# Designing an antibody against a core-binding domain

Our target is a core-binding (CB) domain-containing protein from Gammaproteobacteria.

Target sequence: MEKEIFTNDSECRKCLEPLQRKFEGYLARNLSPRTVRKQTTIIGLFIDFLCFDCALKNLDEITVGMANSYFRRWYISKIGDATESELKTAIKKFFVFLDEEMGIRNEKVLCSFKRK

Starting Fv, with its heavy (HC) and light (LC) chains each numbered sequentially: VH: EVKLHQSGAELVNPGASVKISCKAPGYYFKYSPIEWVKQRPGHGLEWIGEIDPKNGESNYNEKFKDKATFTADTSSNTAYMQLSSLTSDDSAVYYCAKSSFRYWGQGTTVTVSS VL: DIELTQSPSSMYASLGERVTITCKASQDVDDKLNWFQQKPGKSPKTLIYHANKLQDGVPSRFSGSGSGQDYSLIISSLEFEDMGIYYCLQSAGDSSTFGGGTKLELK

Computed backbone of the complex, before any changes:
């Protein structure tokens, strides 16, 4: 999992943006357009959070805290237009998508969703 | 407090079109849909549809898909709804709302003359 | 479309009374349920968003409860300024839908 190291925030966002677009296509297989737009927007803001607030250097650095409680607090304080359940669902689907479709597995984050 | 400002009342002829504006403040204009709602006298609230200002994609209530057209201009933080082929059934107050209907505009009364 | 059934459609209540208005959804709306108050000639005012969150500037006598398909708006002690029409709205489905409204009048 050493494919990419982002040298700055803008490069982080540029490099992660294709994942957002592919995620949108993945969601569209089974979900309504309204839901796809909402969950894709949430993930776009998650990428913004990772790149600009967390200064993420690569995908392997995403912690359980970043994917869950830290992002939810950030989103609710800054945007506030989604429920905690919506945020959890979008994030879970994103990490499942990364694992199943992109071969990018974050074991710690995926395990945090089990039994829930 | 977030306040949405709508354009003023309209008195229009049958068969004409009208365009209502809704200006929303601030940084987050593009991060939530603008919602449009109709209320005729003596009736409840009806959802017309929404527009995602980031990409211009719209989701219409089927009842209104041939009546309403949405646009948005992120540079001016303004959304628009155009109502076409107006009839007396279109006489109503029209509202915009934002951030999962947490904030509402003051309403725009459209009166279609007989 | 997800249908919302508000109960009652109208009611009379006395000052100081605890008032409960219900909203039943035809399917699970996952707390994407809002409550509004509307007074004659005014725009709707958001009281509660996401099932139970109090909107800024709304008095604490208002609260929301419920989950899944069954939601309630509660006014703990009715005041004169609380007269008006109350609506619920869901934003979980492909389309948003409003309940039919509940008119609250002074007894």
């Amino acid at each position: 999992m050493e494919k990419e190291i982002f040298t700055n925030d803008s490069e982080c966002r540029k490099c992660l943006e294709p994942l957002q677009r592919k995620f949108e296509g993945y969601l569209a297989r089974n979900l309504s357009p309204r839901t796809v737009r909402k969950q894709t927007t949430i993930i776009g803001l998650f990428i913004d959070f990772l790149c600009f607030d967390c200064a993420l250097k690569n995908l392997d650095e995403i912690t359980v805290g970043m994917a869950n409680s830290y992002f939810r607090r950030w989103y609710i304080s800054k945007i506030g237009d989604a429920t905690e359940s919506e945020l959890k669902t979008a994030i879970k689907k994103f990490f499942v998508f990364l694992d199943e479709e992109m071969g990018i597995r974050n074991e710690k984050v995926l395990c945090s969703f089990k039994r829930k | 407090e977030v306040k949405l400002h709508q354009s003023g009342a309209e008195l229009v002829n049958p068969g004409a079109s009208v365009k209502i504006s809704c200006k929303a403040p601030g940084y987050y204009f593009k991060y939530s849909p603008i919602e449009w709602v109709k209320q005729r006298p003596g009736h409840g609230l009806e959802w017309i549809g929404e527009i995602d200002p980031k990409n211009g994609e719209s989701n219409y209530n089927e009842k209104f898909k041939d009546k309403a057209t949405f646009t948005a201009d992120t540079s001016s933080n303004t959304a628009y709804m155009q109502l076409s082929s107006l009839t007396s059934d279109d006489s109503a107050v029209y509202y915009c709302a934002k951030s999962s209907f947490r904030y509402w505009g003051q309403g725009t009364t459209v009166t279609v003359s007989s | 479309d997800i249908e919302l059934t508000q109960s009652p459609s109208s009611m009379y209540a006395s000052l100081g009374e605890r008032v409960t208005i219900t909203c039943k959804a035809s399917q699970d709306v996952d707390d994407k349920l809002n409550w509004f108050q509307q007074k004659p000639g005014k725009s709707p005012k958001t009281l509660i968003y996401h099932a139970n969150k109090l909107q800024d500037g709304v008095p604490s006598r208002f609260s929301g409860s419920g989950s899944g398909q069954d939601y309630s708006l509660i006014i703990s002690s009715l005041e004169f300024e609380d007269m008006g029409i109350y609506y619920c709205l869901q934003s979980a489905g492909d389309s948003s839908t409003f309940g039919g409204g509940t008119k609250l009048e002074l007894k």

Every structure and binding outcome here is a computer prediction, not a measurement.

## Around the target's Arg34 and Arg37

We begin with HC Tyr31→Ser and HC Glu50→Gly, and predicted affinity decreases sharply from the starting design. HC Tyr31 normally rests against the target's Leu45, while HC Glu50 forms a salt bridge with its Arg34. The mutant gives up both a ring and a charge, and has no reliable modelled pose. Either loss could be responsible.

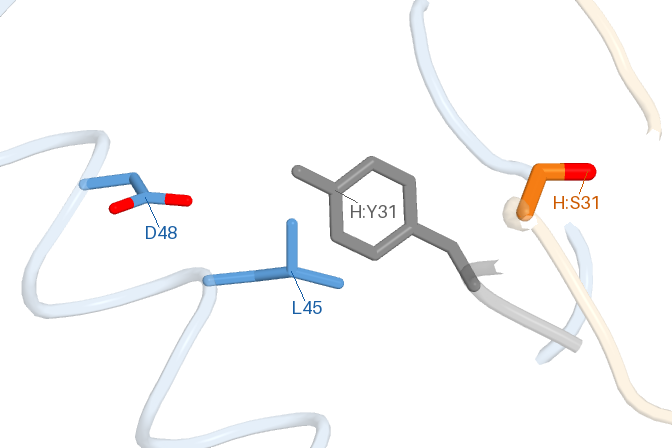
HC Tyr31→Ser overlaid on the earlier pose, with the old side chain in gray, the new one in orange and target Leu45 and Asp48 in blue. Only one of the repeated predictions is pictured each time, with dashes for its possible hydrogen bonds; only those that persist from model to model count as bonds in the text.

Now take HC Asn55→Asp with LC Asp94→Glu. Predicted affinity increases. HC Asp55 and HC Asp52 form salt bridges with target Arg37, replacing the one from HC Glu57, and HC Lys54 no longer sits near the like-charged target Arg13. The longer LC Glu94 keeps its hydrogen bond to target Ser32, packs against Ser32 and Arg34, and reaches the Arg34 backbone. Either edit may help, and we carry both forward in the best design so far.

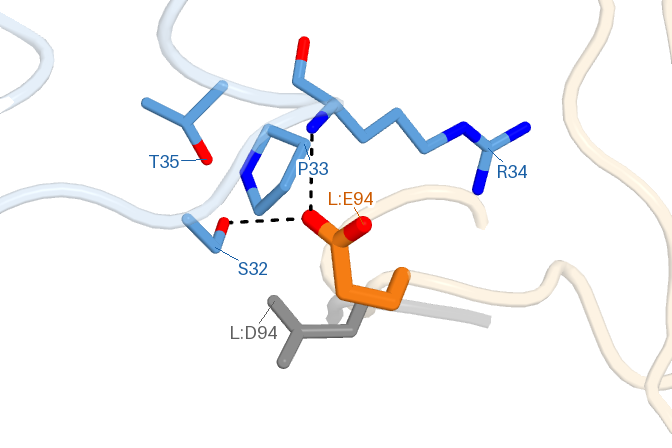
LC Asp94→Glu beside target Ser32, Pro33, Arg34 and Thr35.

## The target's Ile79 to Glu86, and back to Arg34

With HC Tyr28→Ile and HC Ser99→Tyr, predicted affinity decreases steeply. The edits remove a ring lying against target Lys78 and Ile79, and add one where a serine only grazes Ile79 and Asp81. No dependable pose emerges, so we cannot tell which matters more.

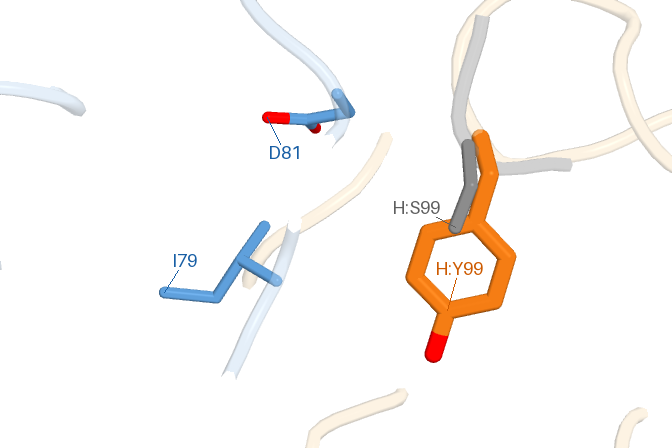
HC Ser99→Tyr near target Ile79 and Asp81.

Pairing HC Glu35→Ser with LC Ser96→Gly also brings a large decrease in predicted affinity. HC Glu35 lies at the fringe of target Arg34, and LC Ser96 hydrogen-bonds to it. The model cannot place this mutant with confidence, perhaps because the arginine loses polar partners from both chains at once.

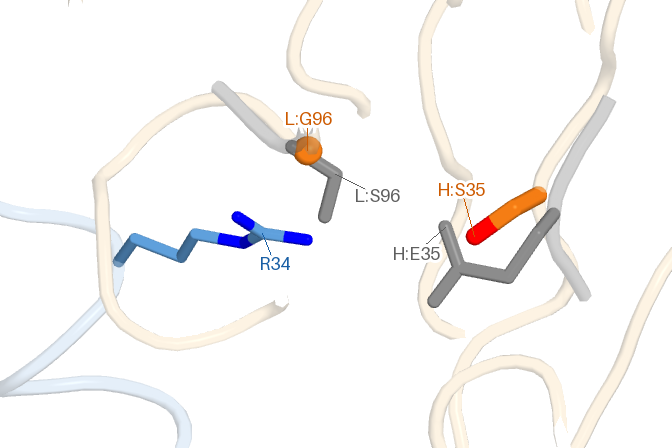
LC Ser96→Gly and HC Glu35→Ser overlaid on the earlier pose, around target Arg34.

Next comes LC Lys32→His alone, and predicted affinity decreases greatly. The lysine packs against target Glu86 and forms a salt bridge with it. Histidine is shorter and mostly neutral, which probably explains why the mutant finds no settled pose.

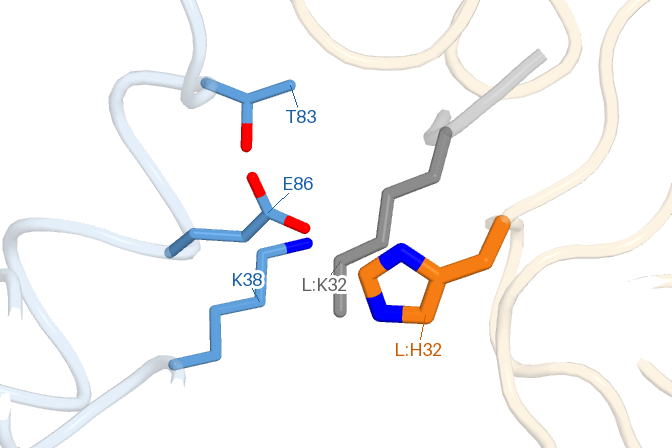
LC Lys32→His with target Lys38, Thr83 and Glu86.

What about HC Tyr28→Phe with HC Ser100→Thr? Predicted affinity decreases. HC Phe28 only brushes target Ile79 and Asp81, and HC Thr100 loses the serine's hydrogen bond to the Asp81 backbone, merely skimming target Lys38. LC His50 also leaves Asp81. New contacts, including a salt bridge from HC Glu35 to target Arg34, apparently fail to compensate.

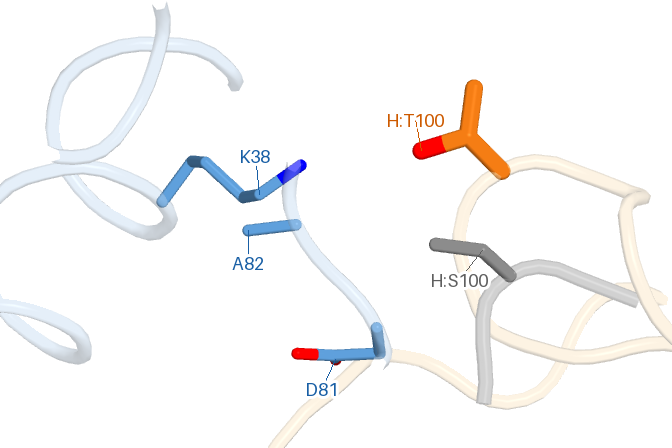
HC Ser100→Thr among target Lys38, Asp81 and Ala82.

For HC Tyr31→Arg with HC Ser100→Arg, the decrease in predicted affinity is large. In the best design so far, HC Tyr31 covers the target's hydrophobic Leu45 and Ile79, and HC Ser100 nestles against its Asp81. Long, charged side chains may suit neither spot, though without a trustworthy pose that remains an inference.

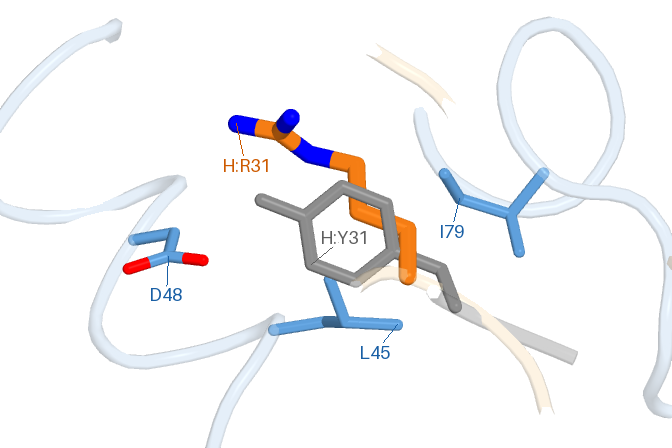
HC Tyr31→Arg with target Leu45, Asp48 and Ile79.

## The heavy-chain loops and their light-chain neighbors

We turn to HC Glu57→Tyr with HC Ser99→Asn, and predicted affinity increases. HC Glu57 has already lost its salt bridge, and tyrosine keeps the packing on target Arg37 with a ring that suits arginine's flat end. HC Asn99 hydrogen-bonds to the target's Ile79 backbone, and HC Ser32 gains a hydrogen bond to target Asp81. We cannot divide the credit, and both edits join the best design so far.

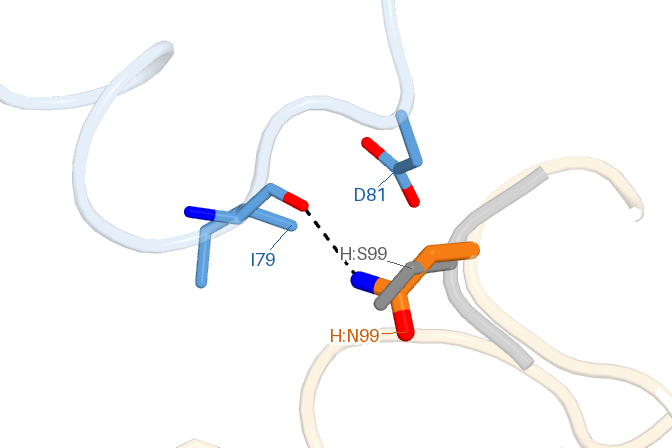
HC Ser99→Asn beside target Ile79 and Asp81.

Predicted affinity decreases when we combine HC Tyr28→Gln and HC Asp52→Glu. The longer acid keeps the salt bridge to target Arg37, but the glutamine holds only Ile79, leaving Lys78 to HC Tyr27. Hydrogen bonds from HC Ser32 to target Asp81 and from HC Arg102 to the target's Gly80 backbone disappear. That suggests a looser grip on this loop, though either edit could cause it.

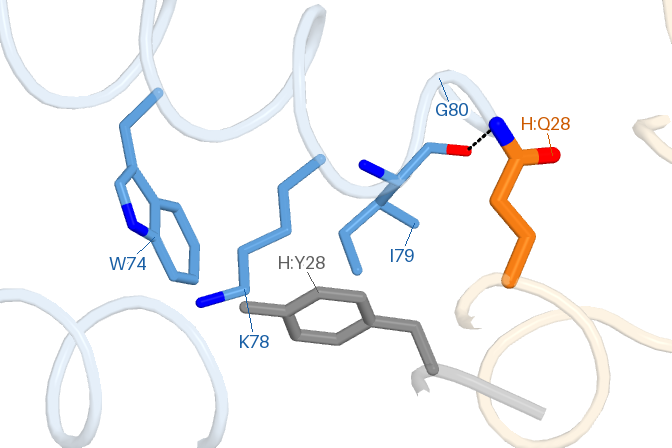
HC Tyr28→Gln with target Trp74, Lys78, Ile79 and Gly80.

The mutant carrying HC Asn99→Tyr and LC Glu94→Tyr shows a decrease in predicted affinity. HC Tyr99 trades a backbone hydrogen bond for packing on target Ile79 and Asp81. LC Tyr94 hardly reaches target Arg34, abandoning the glutamate's hydrogen bonds there and at Ser32. The light-chain loss looks the likelier cause, but this pair alone cannot establish that.

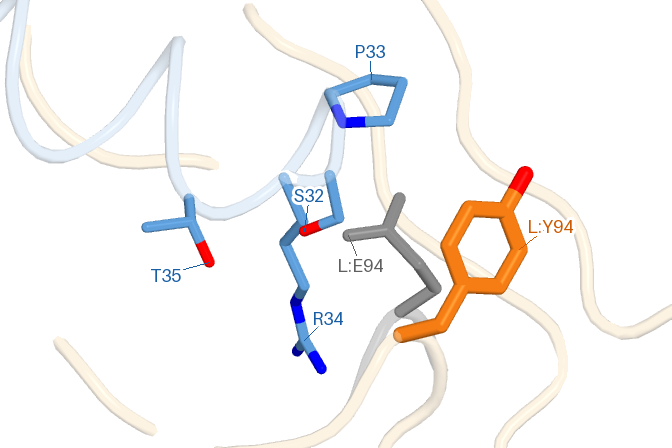
LC Glu94→Tyr near target Ser32, Pro33, Arg34 and Thr35.

HC Glu50→Ala, on its own, decreases predicted affinity severely. Alanine cannot form the salt bridge to target Arg34, and no convincing pose remains. Our earlier glycine mutant also lacked this acid, so the charge pair looks like an anchor.

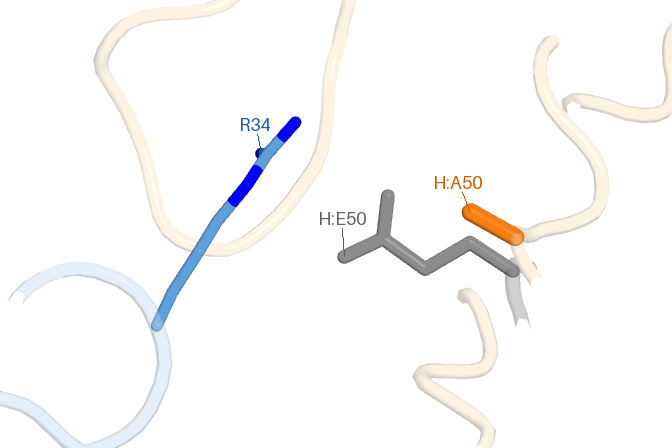
HC Glu50→Ala facing target Arg34.

Consider HC Tyr28→Lys with HC Asp52→Ser: predicted affinity decreases by a wide margin. The lysine still lies along target Lys78 and Ile79, but puts like charges together. The serine offers target Arg37 a hydrogen bond in place of a salt bridge. The pose shifts, LC Tyr49 meets target Thr83, and HC Lys54 loses its hydrogen bond to target Thr41. HC Ser32 and HC Ser100 also lose contacts with target Asp81.

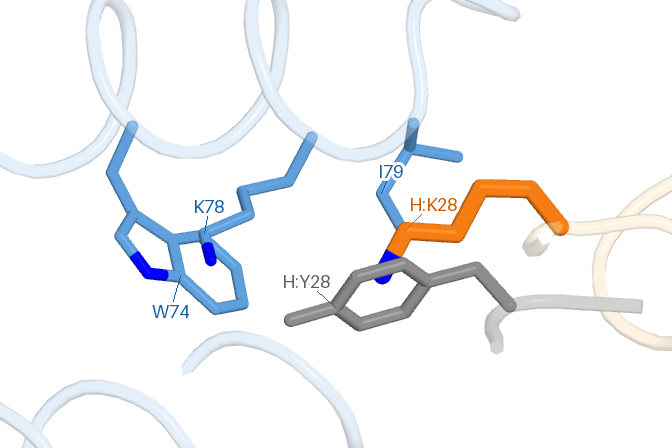
HC Tyr28→Lys with target Trp74, Lys78 and Ile79.

A lone HC Arg102→Tyr edit produces a large decrease in predicted affinity. Arginine hydrogen-bonds to the target's Gly80 backbone, whereas tyrosine packs on and hydrogen-bonds to Asp81. But the antibody shifts. HC Ser32 and HC Ser100 lose contacts with that aspartate, LC Lys32 stops packing on target Glu86, and HC Lys54 approaches the like-charged target Arg37. A local gain seems to cost the wider fit.

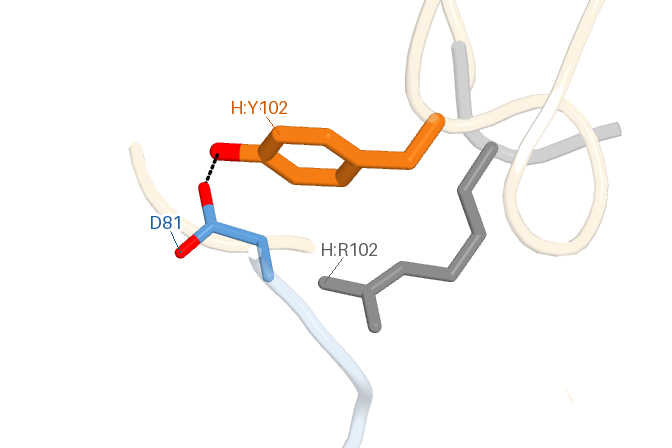
HC Arg102→Tyr near target Asp81, with the old binder overlaid on the new pose.

When HC Asp52→Gly accompanies HC Tyr57→Arg, predicted affinity decreases. HC Arg57 finds a salt bridge with target Glu24 and a backbone hydrogen bond to Arg37, but glycine gives up the Arg37 salt bridge. HC Lys54 also leaves target Thr41 and nears Arg13. Making this loop more positive plausibly suits such a basic surface poorly.

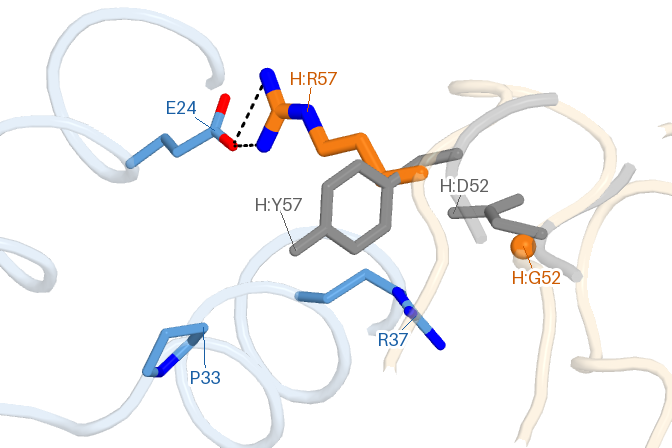
HC Tyr57→Arg and HC Asp52→Gly with target Glu24, Pro33 and Arg37.

Now we make HC Asn99→Tyr by itself, and predicted affinity increases. The ring packs against target Ile79, and this hydrophobic contact appears to outweigh the lost backbone hydrogen bond. We keep the edit. It also suggests that the earlier HC Tyr99 mutants suffered from their companion edits, HC Tyr28→Ile and LC Glu94→Tyr, although the first had a different background.

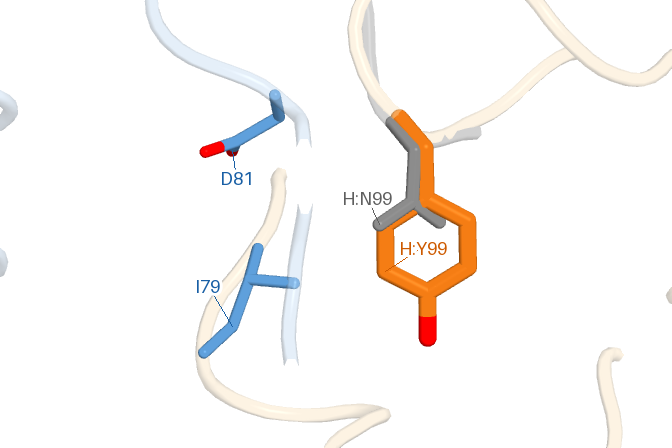
HC Asn99→Tyr beside target Ile79 and Asp81.

## The whole interface

That mutant is our best overall. Relative to the start, it carries HC Asn55→Asp, HC Glu57→Tyr, HC Ser99→Tyr and LC Asp94→Glu. Its predicted affinity is far higher, and its interface is modelled with confidence.

Final sequence: VH: EVKLHQSGAELVNPGASVKISCKAPGYYFKYSPIEWVKQRPGHGLEWIGEIDPKDGYSNYNEKFKDKATFTADTSSNTAYMQLSSLTSDDSAVYYCAKYSFRYWGQGTTVTVSS VL: DIELTQSPSSMYASLGERVTITCKASQDVDDKLNWFQQKPGKSPKTLIYHANKLQDGVPSRFSGSGSGQDYSLIISSLEFEDMGIYYCLQSAGESSTFGGGTKLELK

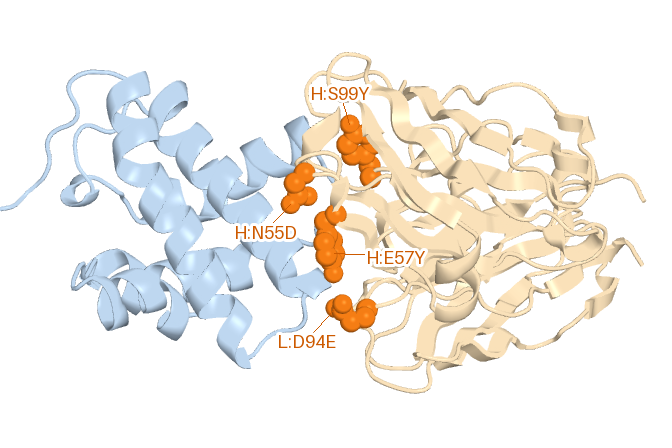
The final complex, with the target in pale blue, the binder in pale orange and side chains that differ from the start as orange spheres.

So what does this target want? The predictions favor acids around its arginines. Target Arg34 pairs with HC Glu50, supported by hydrogen bonds from LC Glu94, LC Ser96 and the LC Gly93 backbone. Target Arg37 takes HC Asp52 and HC Asp55, with HC Tyr57 packed alongside. Lysines suit other spots: LC Lys32 pairs with target Glu86, and HC Lys54 hydrogen-bonds to Thr41.

On the hydrophobic surface, the predictions favor tyrosines: HC Tyr28 on target Lys78 and Ile79, HC Tyr99 on Ile79, and HC Tyr31 on Thr41 and Leu45. Around target Asp81 they favor small hydrogen-bonding residues, HC Ser32 and HC Ser100, with LC His50 lying along Asp81 to Thr83.

The clearest things to avoid come from single edits: removing the charge at HC Glu50 or LC Lys32, or replacing HC Arg102 with tyrosine. Paired edits argue, less directly, against replacing HC Tyr28 or HC Tyr31, enlarging HC Ser100, putting a ring at LC position 94, or stripping acids from around the target's Arg37.